Researcher: Which surface does this minibinder cover on its target, the phospholipase A2 A2-actitoxin-Cgg2a-like protein from Diadema?

The target sequence, possibly a single domain, is: MFAILVDYRQRPANVYVSHTAGGTQRRTPRSAFQLAAMIKCVTGRSSWDFYGYGCWCGLGGEGQTVDSLDECCKRHDECYQDLVNSKVCSTMDLYLGFYHFNRRHCEEKSLPNISCDDAMTACKISLCECDLQVALCFAKNQYNPKNAHYNRKFCLP

The 63-residue starting binder is: QLSPEMQRKTALFSEALKRLYQGYQDQLKANEEEDPGDEQLEEDYEKIFIMMTLIIYQKVFNQ

In silico complex, binder last:
Amino acid sequence: MFAILVDYRQRPANVYVSHTAGGTQRRTPRSAFQLAAMIKCVTGRSSWDFYGYGCWCGLGGEGQTVDSLDECCKRHDECYQDLVNSKVCSTMDLYLGFYHFNRRHCEEKSLPNISCDDAMTACKISLCECDLQVALCFAKNQYNPKNAHYNRKFCLP
Amino acid sequence: QLSPEMQRKTALFSEALKRLYQGYQDQLKANEEEDPGDEQLEEDYEKIFIMMTLIIYQKVFNQ
């Protein structure tokens, strides 16, 4: 199910990479590096802006989400956990499962176009889809600086 | 002299780190071809490599 129903109206208007659109994409192995590229493409933000955001963004997570952006991260963590629980991926695949994807129009006012390569293992296709879902989720939700670098002692059930 | 279990864990970590470093280098090369002016993304990749090295170390050695 690949409904691209995400409203990009919250995407930053200025994408700094105006001269890189188009061109032939070559396959490259990717992991958290690919996630960072996806996030930058659709939000214009460094992926590190999201690390440590709220109770769920970054490594691990617990408690109630602090906002809708943090909910994106909780769903992403659950997406990965489902892949391990169903044995589609091993735990180590979450870190070393480099996948291939294509990105276009990252700098344009139109919607960015990201697609996962379908000539990969089931694990890699699924990792790419988990990552795409969170990147699009970030793009449609407000970033609240007060929740950046959140003190996780306040992450209560 | 390392115990057999520690030798095994060290070999696992070394192999995982090689794969991570290759993925990092491949991504730097791909980004140079696709977006040569994006220094912020390349800085982000370096930090990701360091973070992932620490995470993999922790997973292999059960810290």

Modeller: Its two helices cover a largely hydrophobic patch formed by target F33, W48, Y95 and L96, with charged K40 and R103 alongside. The structures and every change in binding are computed predictions, unconfirmed by measurement. Each variant is compared with the baseline, the best design so far.

Researcher: Binder E34 touches target Q25 and forms a salt bridge with R103. Binder P36, in the loop, has no steady contact, F49 meets target F33, and I56 meets target M92 and Y95. Is E34R+P36F+F49S+I56T predicted to bind worse than the start?

Modeller: Yes, worse. The binder shifts, the salt bridge disappears, T56 makes no lasting contact, and L20 leaves target L96, though S49 still meets target F33. Charge repulsion and lost hydrophobic surface may both contribute.

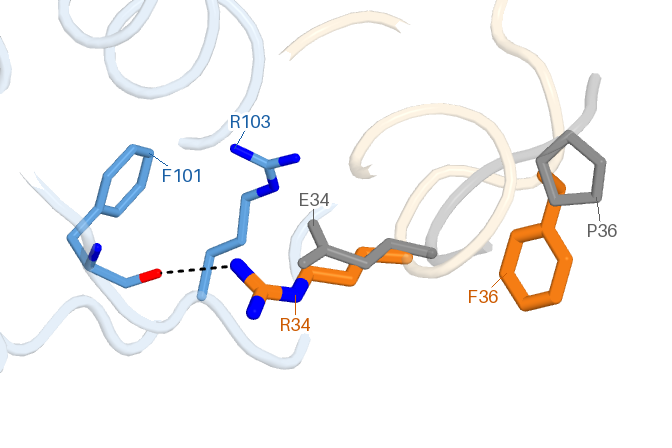
E34R+P36F near target F101 and R103, with old side chains gray, new ones orange and target residues blue. In every panel, a dashed line is a polar contact in that particular model; only those that persist from model to model count as bonds in the text.

Researcher: Y24, in the binder's first helix, rests against target F33. Say whether Y24H raises predicted binding.

Modeller: It does, and it becomes the baseline. The smaller, more polar histidine meets the same target ring, so the contacts don't explain the gain.

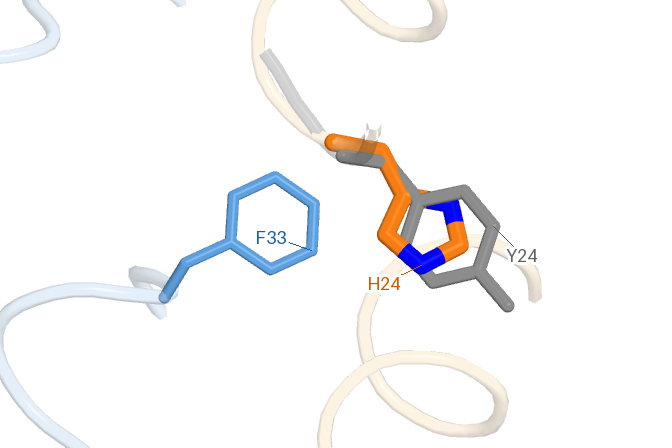
Y24H beside target F33.

Researcher: In the binder's second helix, Y45 touches target F33 and K59 touches target Y95. Any predicted binding penalty from Y45I+K59M?

Modeller: None; it's a bonus, and both carry forward. I45 keeps target F33, while M59 reaches target M92 as well as Y95. Elsewhere, the binder gains packing against target R103 and S46. Nonpolar side chains plausibly suit these greasy spots, but neither replacement can be credited alone.

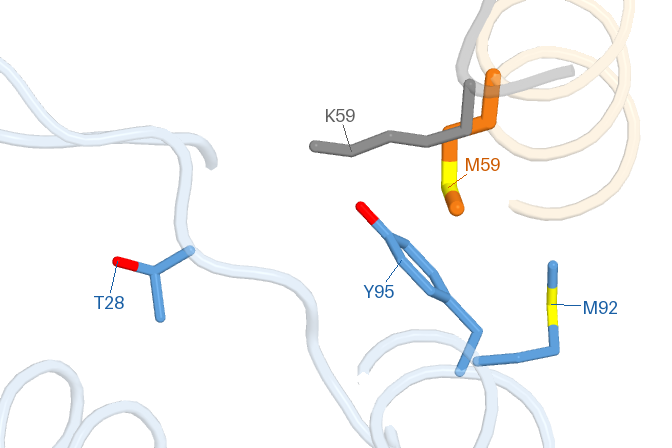
K59M with target T28, M92 and Y95.

Researcher: Binder F49 lies against target F33. Is F49L expected to bind worse than the baseline?

Modeller: No, it is about equivalent, so F49 stays. Leucine keeps that contact, suggesting a ring is optional here. Binder I55 gains target P29, while L20 loses target F98.

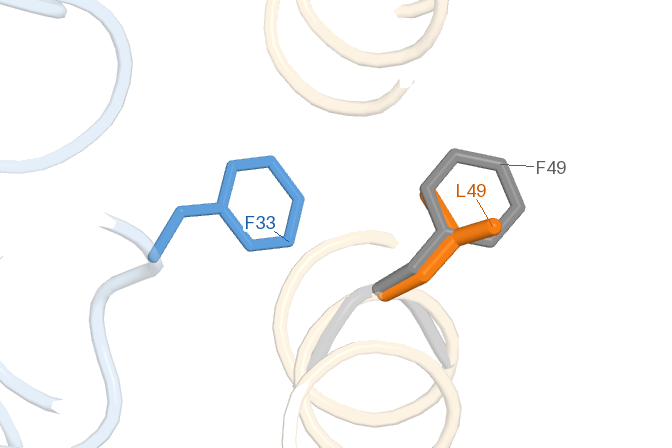
F49L beside target F33.

Researcher: Binder Q27, in the first helix, touches target F33 and Q34, hydrogen bonding to the latter. Does Q27S raise predicted binding?

Modeller: It doesn't; binding is essentially flat, and Q27 stays. Serine retains only target F33, and binder D44 loses packing against target S46. The bond to target Q34 seems to add little, perhaps because water can substitute.

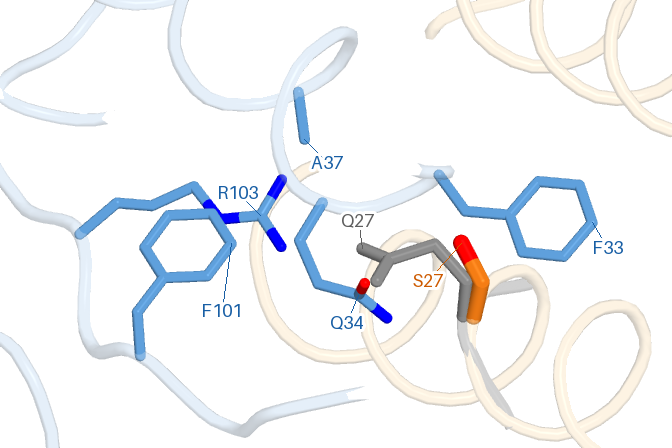
Q27S with target F33, Q34 and A37.

Researcher: Binder A16 grazes target L96, and R19 rests against it. Any penalty from A16R+R19G?

Modeller: Yes, a large predicted penalty, with no reliable placement of the binder. Glycine removes a side chain and tends to loosen helices, while arginine may crowd position 16. Either could be responsible.

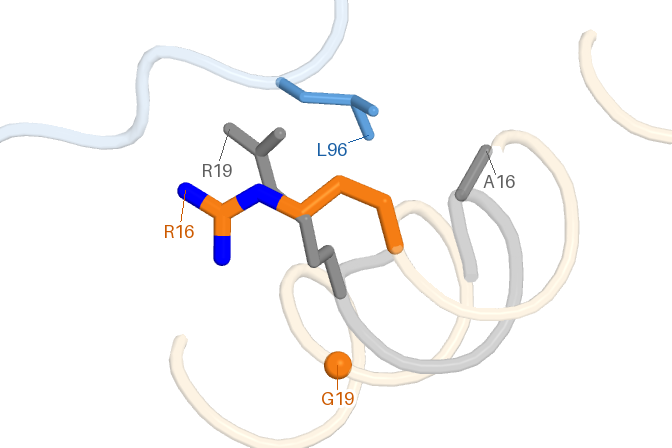
A16R+R19G near target L96.

Researcher: Binder D44, in the second helix, sits against target S46 and W48, with a hydrogen bond to the first and a backbone hydrogen bond to the second. Is D44E worse?

Modeller: Yes, its predicted binding is far worse. E44 still touches both and hydrogen bonds to target S46 and S47, but the bond to W48 is gone. Binder Q40 also loses target K40 and S46. The charge is unchanged, so the extra carbon probably upsets a closely spaced polar network.

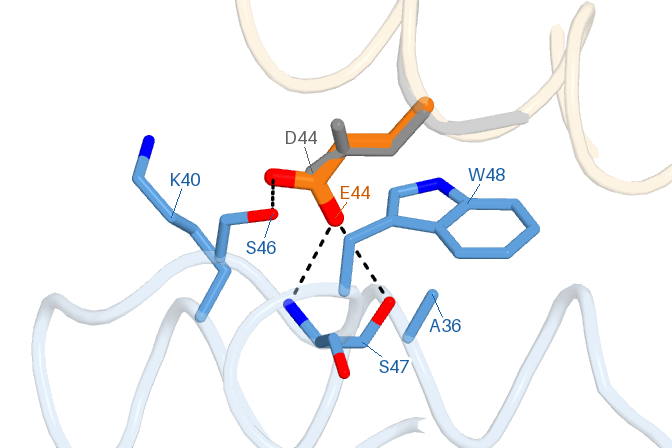
D44E with target K40, S46, S47 and W48.

Researcher: Binder H24 meets target F33, Q27 meets target F33 and Q34, N31 hydrogen bonds to target R103, and M51 covers target W48 and Y51. Say whether H24I+Q27N+N31D+M51I raises binding.

Modeller: It doesn't; predicted binding falls sharply, and no trustworthy arrangement emerges. Isoleucine branches near the backbone and might fit poorly, but the cause can't be separated among these replacements.

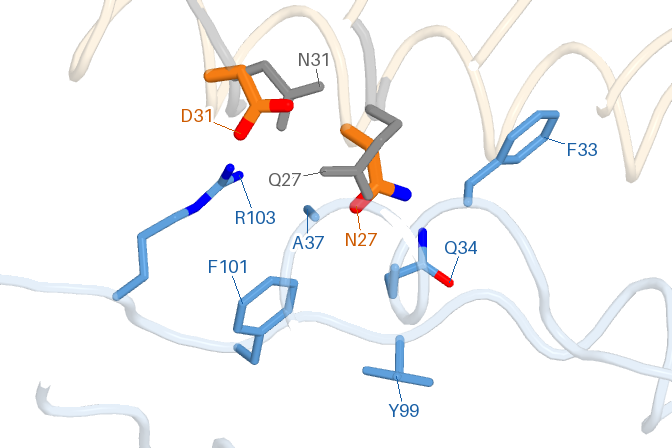
Q27N+N31D near target F33, Q34 and R103.

Researcher: Binder H24 touches target F33, and loop residue D35 sits near the like-charged target E107. Binder Q40 meets target K40 and S46, while I48 meets target A32, F33 and W48. Any penalty from H24Y+D35A+Q40E+I48D?

Modeller: None; it's a predicted bonus, and this becomes the baseline. The restored Y24 keeps target F33, A35 grazes target R103, and E40 forms a salt bridge with target K40. D48 keeps isoleucine's neighbours and adds a hydrogen bond to target W48, while binder M52 gains target A32 and F33. Better charge matching and the new bond likely help, though their shares are unknown.

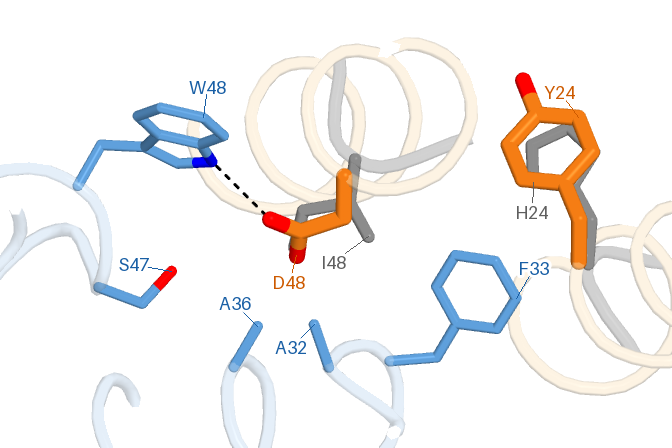
I48D+H24Y with target A32, F33 and W48.

Researcher: Binder N31 hydrogen bonds to target R103, and M52 spans target A32, F33 and Y95. Is N31S+M52S worse than the baseline?

Modeller: Yes, far worse in the prediction, which finds no dependable pose. Serine may be too short to preserve the bond at 31 or to fill the hydrophobic space at 52.

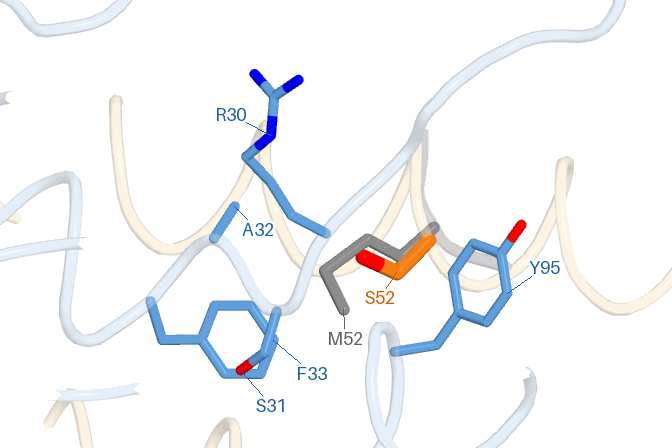
M52S near target A32, F33 and Y95.

Researcher: L20, in the binder's first helix, nestles among target F33, L96 and F98. Does L20G raise binding?

Modeller: It doesn't; it greatly lowers predicted binding. Glycine scarcely reaches those residues, and binder M52 loses target A32. Leucine likely serves as a hydrophobic anchor, and glycine may also weaken the helix.

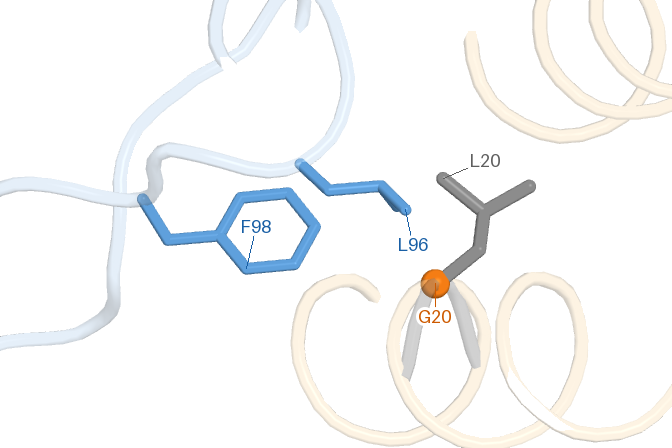
L20G with target L96 and F98.

Researcher: Binder A16 grazes target L96, Y24 and F49 meet target F33, and E40 pairs with target K40 and touches S46. Any penalty from A16K+Y24F+E40D+F49L?

Modeller: Yes, a large predicted one. The binder shifts, K16 settles against target L96, and F24 and L49 keep target F33. The shorter D40 hardly reaches target K40, making the lost salt bridge a plausible but unisolated cause.

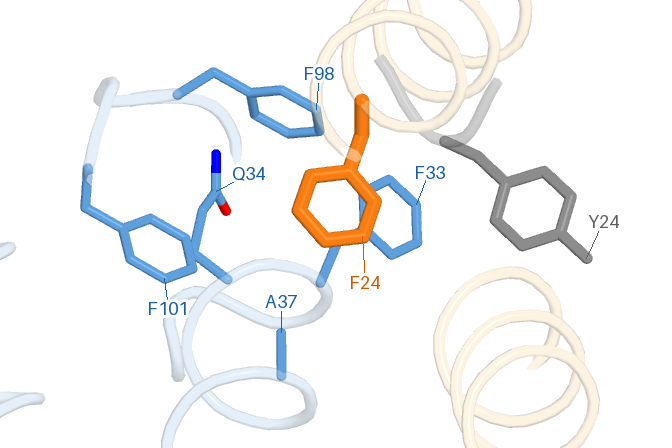
Y24F near target F33, Q34 and F98.

Researcher: Binder D48 sits against target A32, F33 and W48, hydrogen bonding to the tryptophan. Is D48F worse?

Modeller: Yes, it is predicted to be far worse, with no convincing bound structure. Both isoleucine and aspartate fit here, so the ring's bulk is a likelier problem than its hydrophobicity.

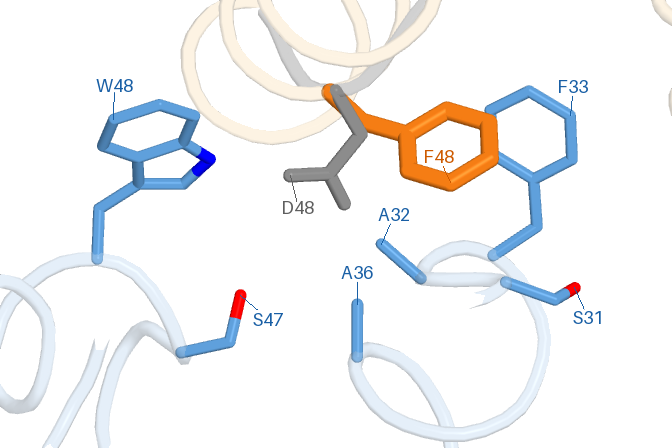
D48F with target A32, F33 and W48.

Researcher: Binder A16 and A30 lightly brush target L96 and R103, respectively. Binder K47 lies on target W48, and M59 on target Y95. Say whether A16E+A30E+K47Y+M59L raises binding.

Modeller: It doesn't; predicted binding drops, although contacts spread. E16 meets target L96, E30 grazes target H100, F101 and R103, Y47 adds target R9 and R11, and L59 adds target T91 and M92. However, binder E34 loses its salt bridge to target R103, which may outweigh those gains.

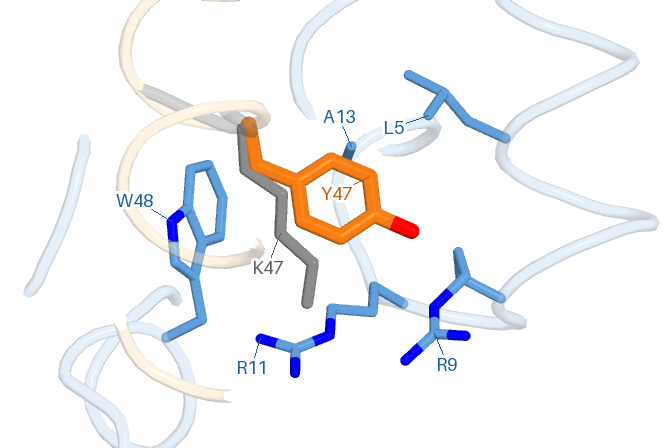
K47Y near target R9, R11 and W48.

Researcher: Binder R19 touches target L96, Q27 touches target F33 and Q34, L41 covers target A36 and A37, and I56 meets target Y95. Any penalty from R19H+Q27S+L41Y+I56R?

Modeller: Yes, a heavy predicted penalty, and the binder's position is uncertain. Q27S alone is neutral on an earlier baseline, so suspicion falls on the others. Tyrosine may crowd the target alanines, and arginine puts charge at a hydrophobic contact.

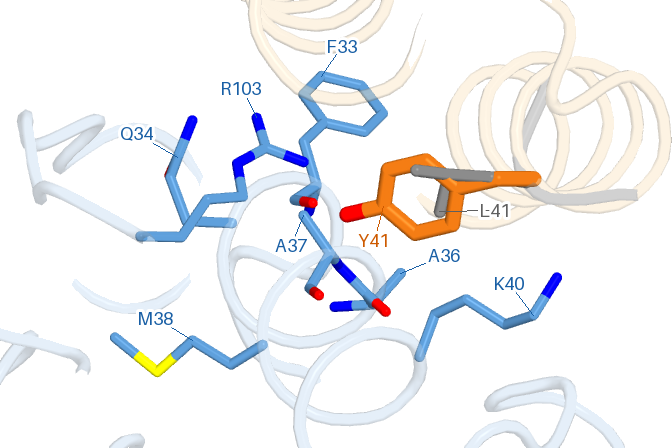
L41Y with target A36, A37 and K40.

Researcher: Binder F49 still rests on target F33. Is F49L worse against the present baseline?

Modeller: No, predicted binding is again about equivalent, and F49 stays. Leucine meets the same ring and apparently supplies enough nonpolar surface.

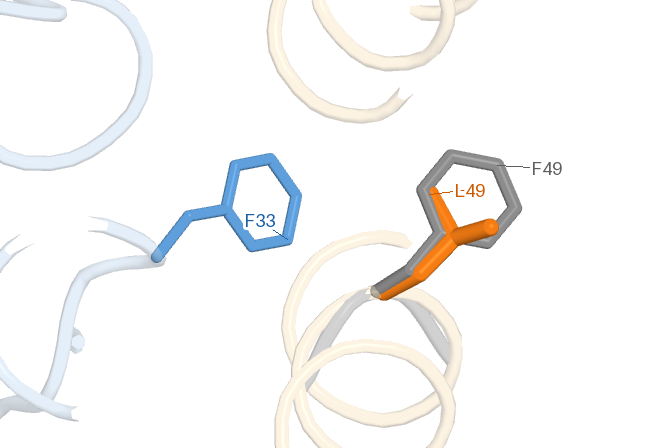
F49L next to target F33.

Researcher: M51, in the binder's second helix, covers target W48 and Y51. Does M51F raise binding?

Modeller: It doesn't; predicted binding is roughly flat, so M51 stays. Phenylalanine keeps both and adds target L59, while binder D48 loses target A32. The changes may offset each other.

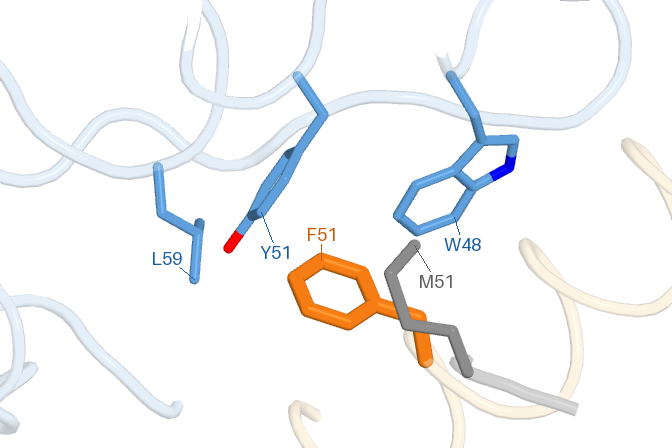
M51F with target W48, Y51 and L59.

Researcher: Binder G23 skims target F33 and F98, and L41 covers target A36 and A37. Binder D48 meets target A32, F33 and W48, and I55 touches target Y95. Any penalty from G23Y+L41M+D48P+I55Y?

Modeller: Yes, a large predicted penalty, with no reliable pose. Proline cannot keep the side-chain hydrogen bond to target W48 and may kink the second helix, though the bulky tyrosines could also interfere.

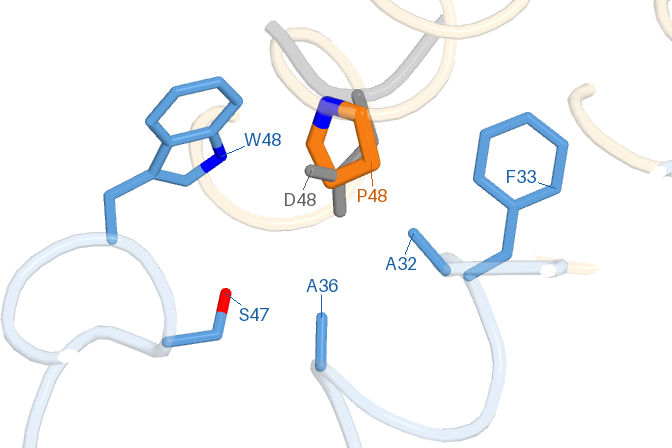
D48P near target A32, F33 and W48.

Researcher: Which design is best overall?

Modeller: The one carrying D35A+Q40E+Y45I+I48D+K59M, with its original Y24 restored. It is predicted to bind far better than the start, and its interface is modelled with confidence.

Its sequence is: QLSPEMQRKTALFSEALKRLYQGYQDQLKANEEEAPGDEELEEDIEKDFIMMTLIIYQMVFNQ

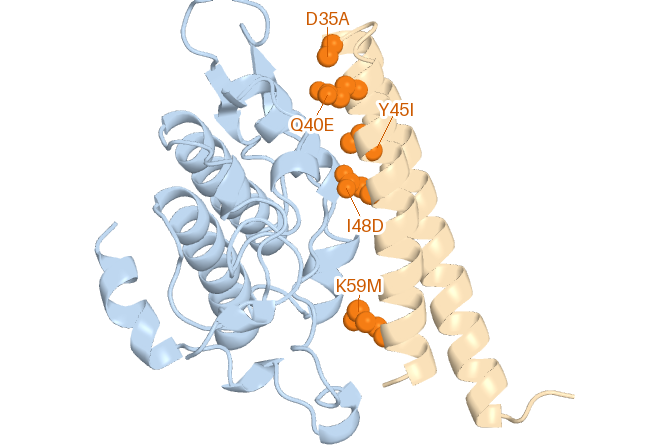
The whole final complex, with the target pale blue, the binder pale orange and side chains that differ from the start as orange spheres.

Researcher: What does this target want from a binder?

Modeller: The predictions favor hydrophobic cover around target F33, supplied by binder L20, Y24, I45, F49 and M52, with the clearest evidence for L20. Binder I55, I56 and M59 extend that cover over target Y95, and L41 lies on the target's A36 and A37. There is some freedom in the binder: leucine serves at 49, phenylalanine at 51 and serine at 27.

Around that core, they favor polar groups with suitable reach. Binder position 44 prefers aspartate to glutamate, and 48 suits a compact side chain, with aspartate able to bond to target W48. Binder E34 pairs with target R103, and D38 and E40 with target K40, although no variant isolates these salt bridges.

They disfavor glycine at binder position 20, extra length at 44 and a bulky ring at 48. Less certainly, the combined replacements warn against breaking salt bridges, swapping hydrophobic contacts for small polar residues, and putting glycine or proline into the helices. Touching more of the target does not by itself improve predicted binding.